Editing a minibinder against RuvC

The target is the crossover junction endodeoxyribonuclease RuvC from Prevotella, or possibly one domain of it.

Target sequence: MKVLGIDPGKGGGLAVIDSESHEVIDVTAMPETLADISDFVERHKDAQCAYIEIVHSMPKQGVSSTFTFGQFYGYVQMAVACHKIRCIDVLPSKWQTALSVKSKKDESYTQHKTRLKGKAQQLFPKTKVTLKNADALLIAEYGRMKENGSL

Starting binder sequence: DREIERAERALRRAGVSEELVRATADYARRNPEKSPAEIFAIAEGIALMHARGASEDGMLEWLRRH

All structures and binding effects described here are predicted by computation, and none is measured in a laboratory.

The first variant, E33P, gives a large predicted loss against the starting design. Binder E33 sits in a loop and only grazes target S57, and with proline there the binder can no longer be placed confidently on the target. So faint a contact does not explain the result. Proline restricts the backbone and removes an amide hydrogen, so it may distort the loop leading into binder helix 3.

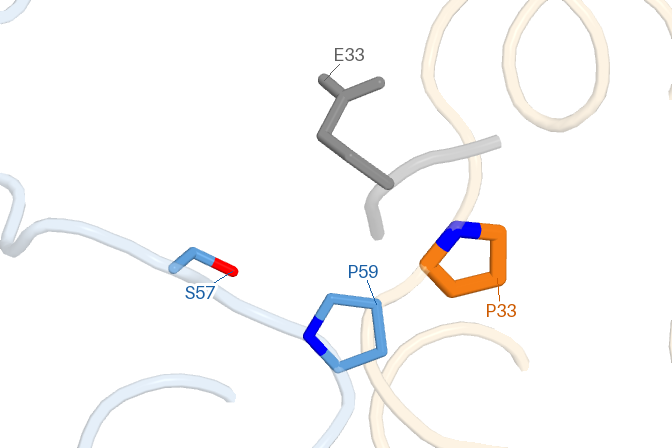
E33P laid onto the earlier design's pose near target S57 and P59, with the old side chain in gray, the new one in orange and target residues in blue. Here and below, any dashes link polar atoms that lie close in one sampled model; the text goes by what most predictions agree on, which may be fewer bonds.

G58H, in binder helix 4, also brings a large predicted loss. The glycine lies just within reach of target A81, C82 and K84, whereas the histidine variant has no reliable binding pose. Glycine lets a helix approach its neighbours closely, and there may be no room here for a ring.

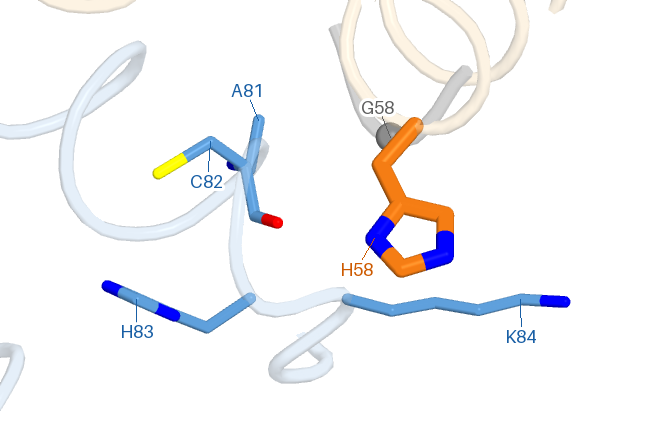
G58H with target A81, C82, H83 and K84.

Next door in helix 4, M59I produces a predicted loss. Binder M59 rests against target M78, A81 and C82, and isoleucine keeps M78 and C82 but misses A81. Isoleucine branches close to the backbone, so its shape may fit this helical site awkwardly even though it is hydrophobic.

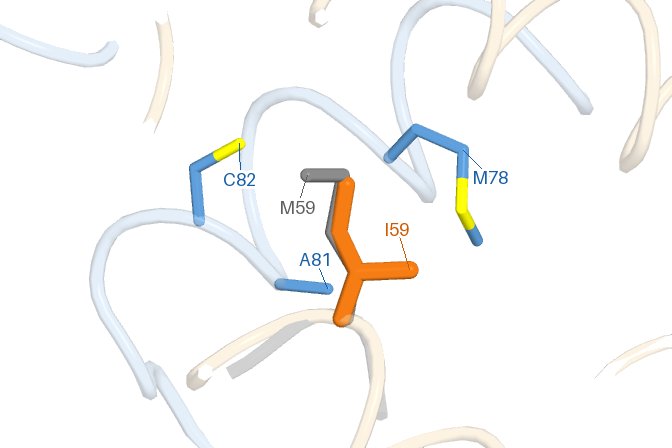
M59I with target M78, A81 and C82.

E38Y, in binder helix 3, yields a predicted gain and becomes the running best. The glutamate only skirts target S57 and G70, while the tyrosine packs against target Y73. An aromatic ring probably covers this surface better than a charged carboxylate does. The gain comes even though binder W62 loses its hydrogen bond to target Q77.

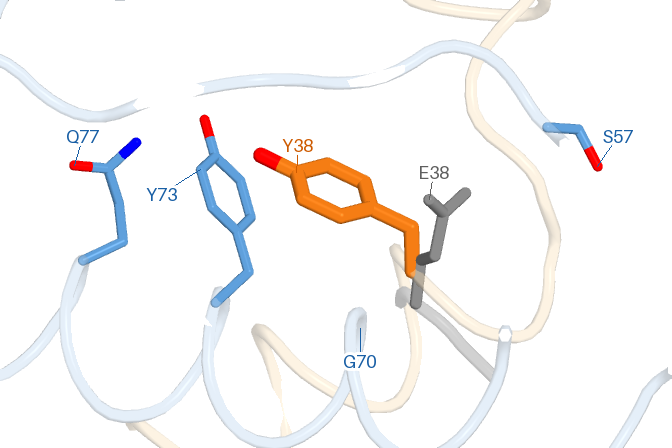
E38Y with target S57, G70, Y73 and Q77.

Adding A54R leaves the prediction about level, and the edit is not kept. Binder A54, in the loop between helices 3 and 4, touches target C82. Arginine retains that contact, reaches target H83 and forms a salt bridge with target E42. Elsewhere, binder Y38 and A41 gain packing while binder I42, L48 and M49 lose some. These shifts may cancel, and an exposed salt bridge often adds little because both charges are already well served by water.

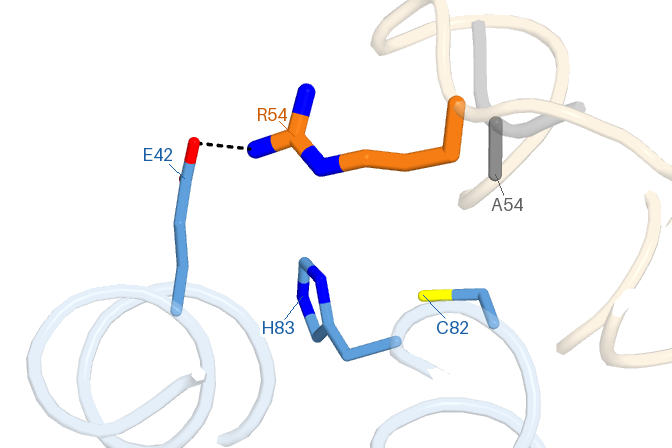
A54R with target E42, C82 and H83.

A large predicted loss follows from I46Y in helix 3. Binder I46 lies against target M78, a pairing of two nonpolar side chains, and with tyrosine no dependable pose emerges. The long, rigid ring and its hydroxyl may not fit the space that isoleucine fills.

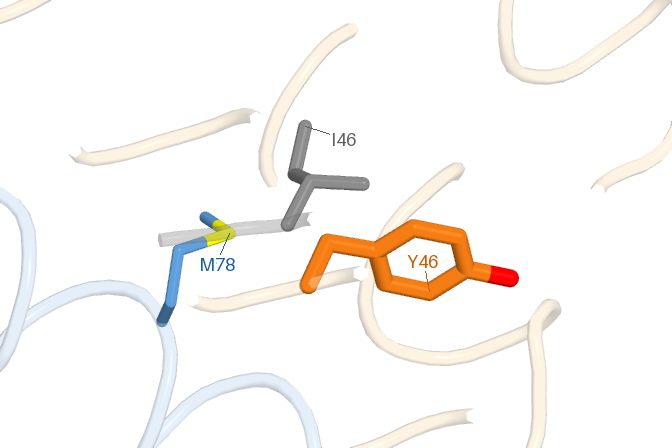
I46Y with target M78.

A41S, also in helix 3, causes a large predicted loss. In the running best, binder A41 meets target G70. Serine contacts target Q71 and Y75 instead, and binder M49 picks up target S38, so the contacts alone do not account for the drop. One possibility is that the hydroxyl is buried without a hydrogen-bond partner. Serine also favors a helix less than alanine does.

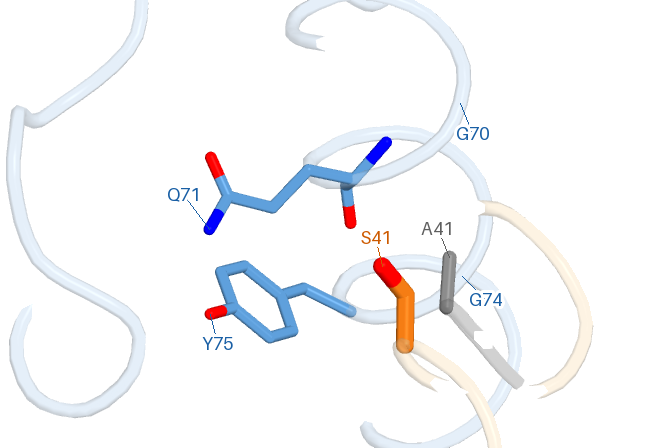
A41S with target G70, Q71, G74 and Y75.

With L48M, further along helix 3, predicted binding is essentially unchanged, and leucine stays. Binder L48 touches target L34 and Y75, while methionine touches only L34. Binder A41 gains target Q71 and binder M49 gains target S38, but binder I42 loses target Q77. Exchanging hydrophobic side chains of similar size seems to be an even trade here.

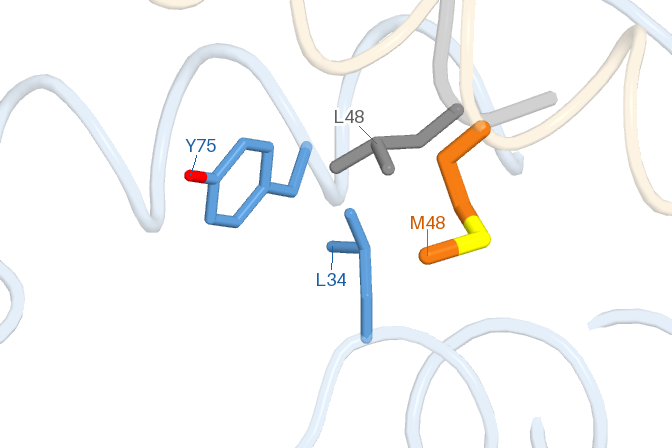
L48M with target L34 and Y75.

The I42S variant shows a predicted loss. From helix 3, binder I42 packs against target Q77 and M78, whereas serine hardly reaches target G74 and M78. A new contact between binder M49 and target S38 does not make up the difference. The short polar side chain probably leaves the nonpolar surface around target M78 poorly covered.

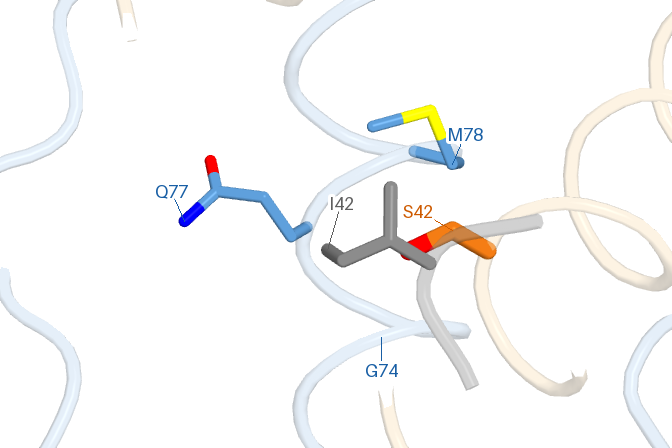
I42S with target G74, Q77 and M78.

L48F gives a predicted gain and joins E38Y in the running best. Where leucine contacts target L34 and Y75, phenylalanine spreads over target L34, A35 and S38. Binder R52 gives up its packing on the latter two, and binder I42 moves from target Q77 to G74. Binder Y38 also gains target G74, and binder A41 gains target Q71. Since methionine makes no difference at this position, the benefit plausibly comes from the broad, flat ring and the way helix 3 settles with it.

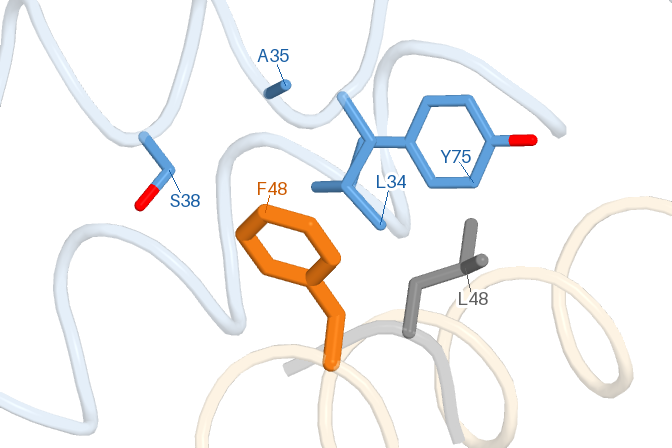
L48F with target L34, A35, S38 and Y75.

At the binder's C-terminus, H66N is neutral in the prediction and is not carried forward. Neither histidine nor asparagine makes a lasting contact with the target, which fits the outcome. Binder Y38 gains a contact with target Q77, to no evident effect.

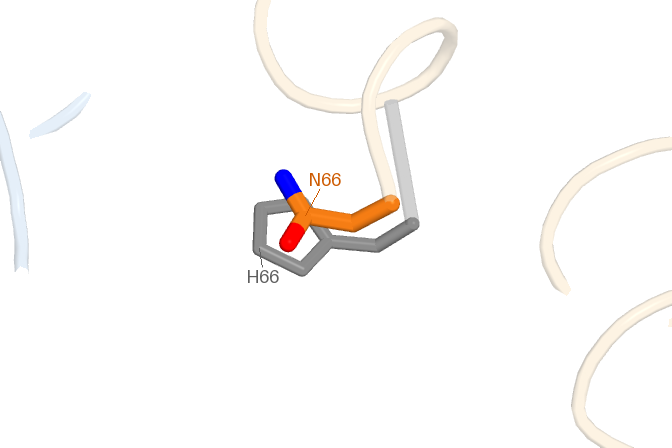
H66N, with no target residue near enough to draw.

G58D results in a large predicted loss. In the running best, binder G58 brushes target A81 and K84, and with aspartate the binder's placement becomes uncertain. The nearby positive charge of target K84 evidently does not make an acid welcome. Histidine and aspartate differ greatly in chemistry, so their shared outcome suggests a shortage of space.

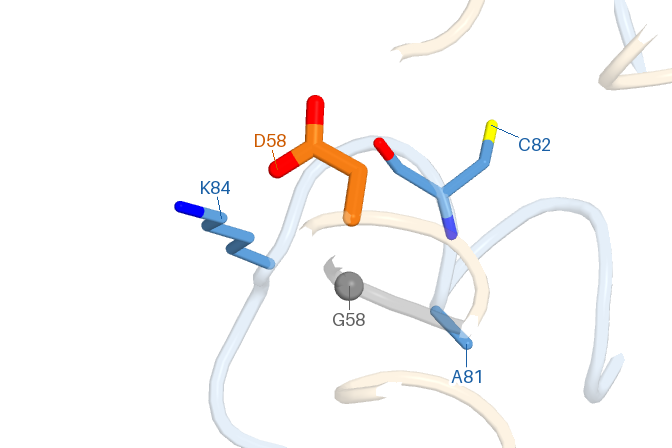
G58D laid onto the earlier design's pose, with target A81, C82 and K84.

K34R, in the loop before helix 3, makes no appreciable predicted difference and is dropped. Binder K34 has no consistent partner on the target, and arginine only just reaches target V55 and Y73. The edit preserves the charge at the edge of the interface, where little seems to depend on it.

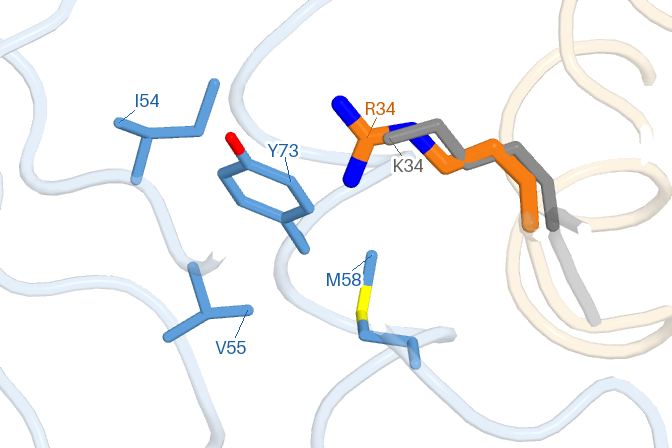
K34R with target I54, V55, M58 and Y73.

For M59A the prediction holds roughly steady, and methionine is retained. Alanine trades the packing on target M78, A81 and C82 for glancing contact with the last two. Binder M49 also loses target S38 and A79, and binder R52 loses its hydrogen bond to target S38. The contacts do not explain why this costs so little. The result suggests that the earlier loss with isoleucine reflects its branched shape more than a missing contact, though the two edits are made on different backgrounds.

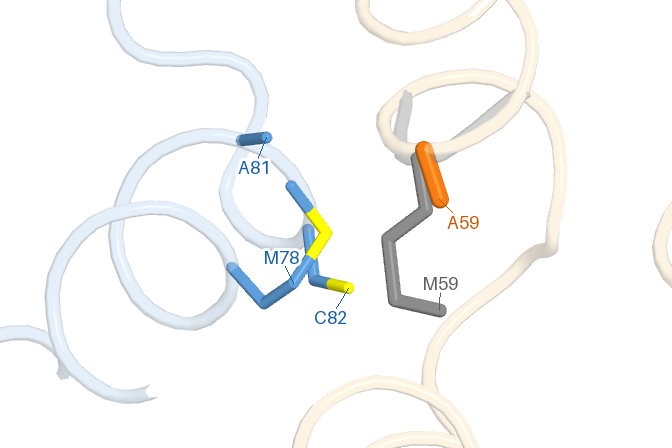
M59A with target M78, A81 and C82.

I46F leads to a large predicted loss. The contact of binder I46 with target M78 again gives way to a complex that cannot be modelled with confidence. Phenylalanine lacks tyrosine's hydroxyl, so the bulk or shape of the ring is the likelier problem in both variants.

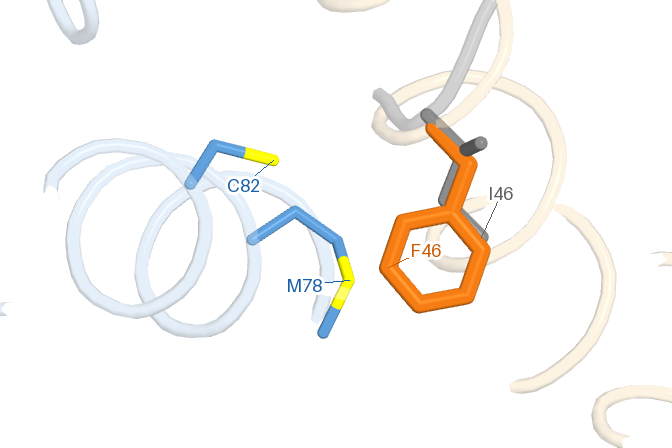
I46F with target M78 and C82.

M49N, in helix 3, delivers a predicted gain and enters the running best. Binder M49 lies against target S38, A79 and C82, while asparagine keeps only C82, and binder R52 loses its hydrogen bond to target S38. These lost contacts do not explain a gain. A shorter side chain might ease crowding beside binder F48, but that is conjecture.

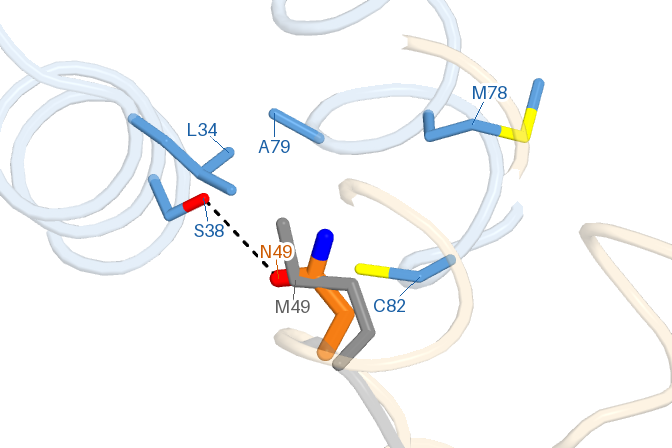
M49N with target L34, S38, M78, A79 and C82.

The best design overall carries E38Y, L48F and M49N. It shows a large predicted gain over the start, and its interface is modelled with confidence.

Final binder sequence: DREIERAERALRRAGVSEELVRATADYARRNPEKSPAYIFAIAEGIAFNHARGASEDGMLEWLRRH

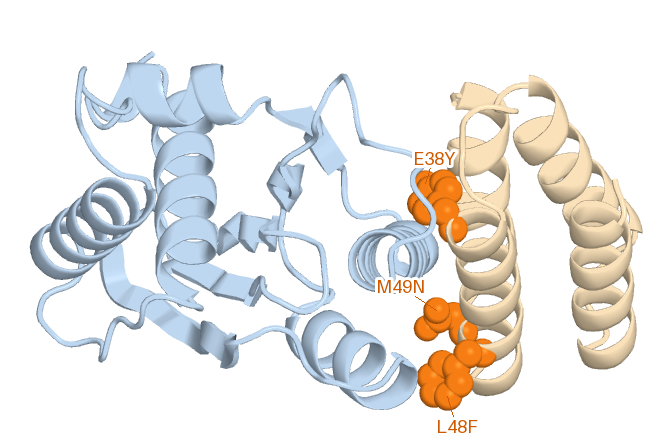
The whole final complex, with the target in pale blue, the binder in pale orange and the side chains changed by E38Y, L48F and M49N as orange spheres.

Against this target, the predictions favor a binder that lays helices 3 and 4 over a largely nonpolar, helical surface. Aromatic rings are preferred at two binder positions: Y38 against target G70, Y73 and G74, and F48 against target L34, A35 and S38. Between them the preference is for aliphatic side chains, with the small binder A41 against target Q71, G74 and Y75, and binder I42 and I46 on target M78. At binder position 49, beside target C82, asparagine is favored over methionine, at least with F48 present.

Other contacts support the modelled interface, though no edit tests them. Binder A37 meets target F67, and binder E44 and W62 form hydrogen bonds to target Y75 and Q77 respectively. Salt bridges link binder R52 to target D39 and E42, and binder D57 to target K84.

The predictions favor keeping glycine at binder position 58, and avoiding aromatic rings at 46, serine at 41 or 42, and proline at 33. Binder position 59 accepts methionine or alanine but fares worse with isoleucine. Arginine at 34 or 54 and asparagine at 66, all outside the binder's helices, offer no predicted advantage.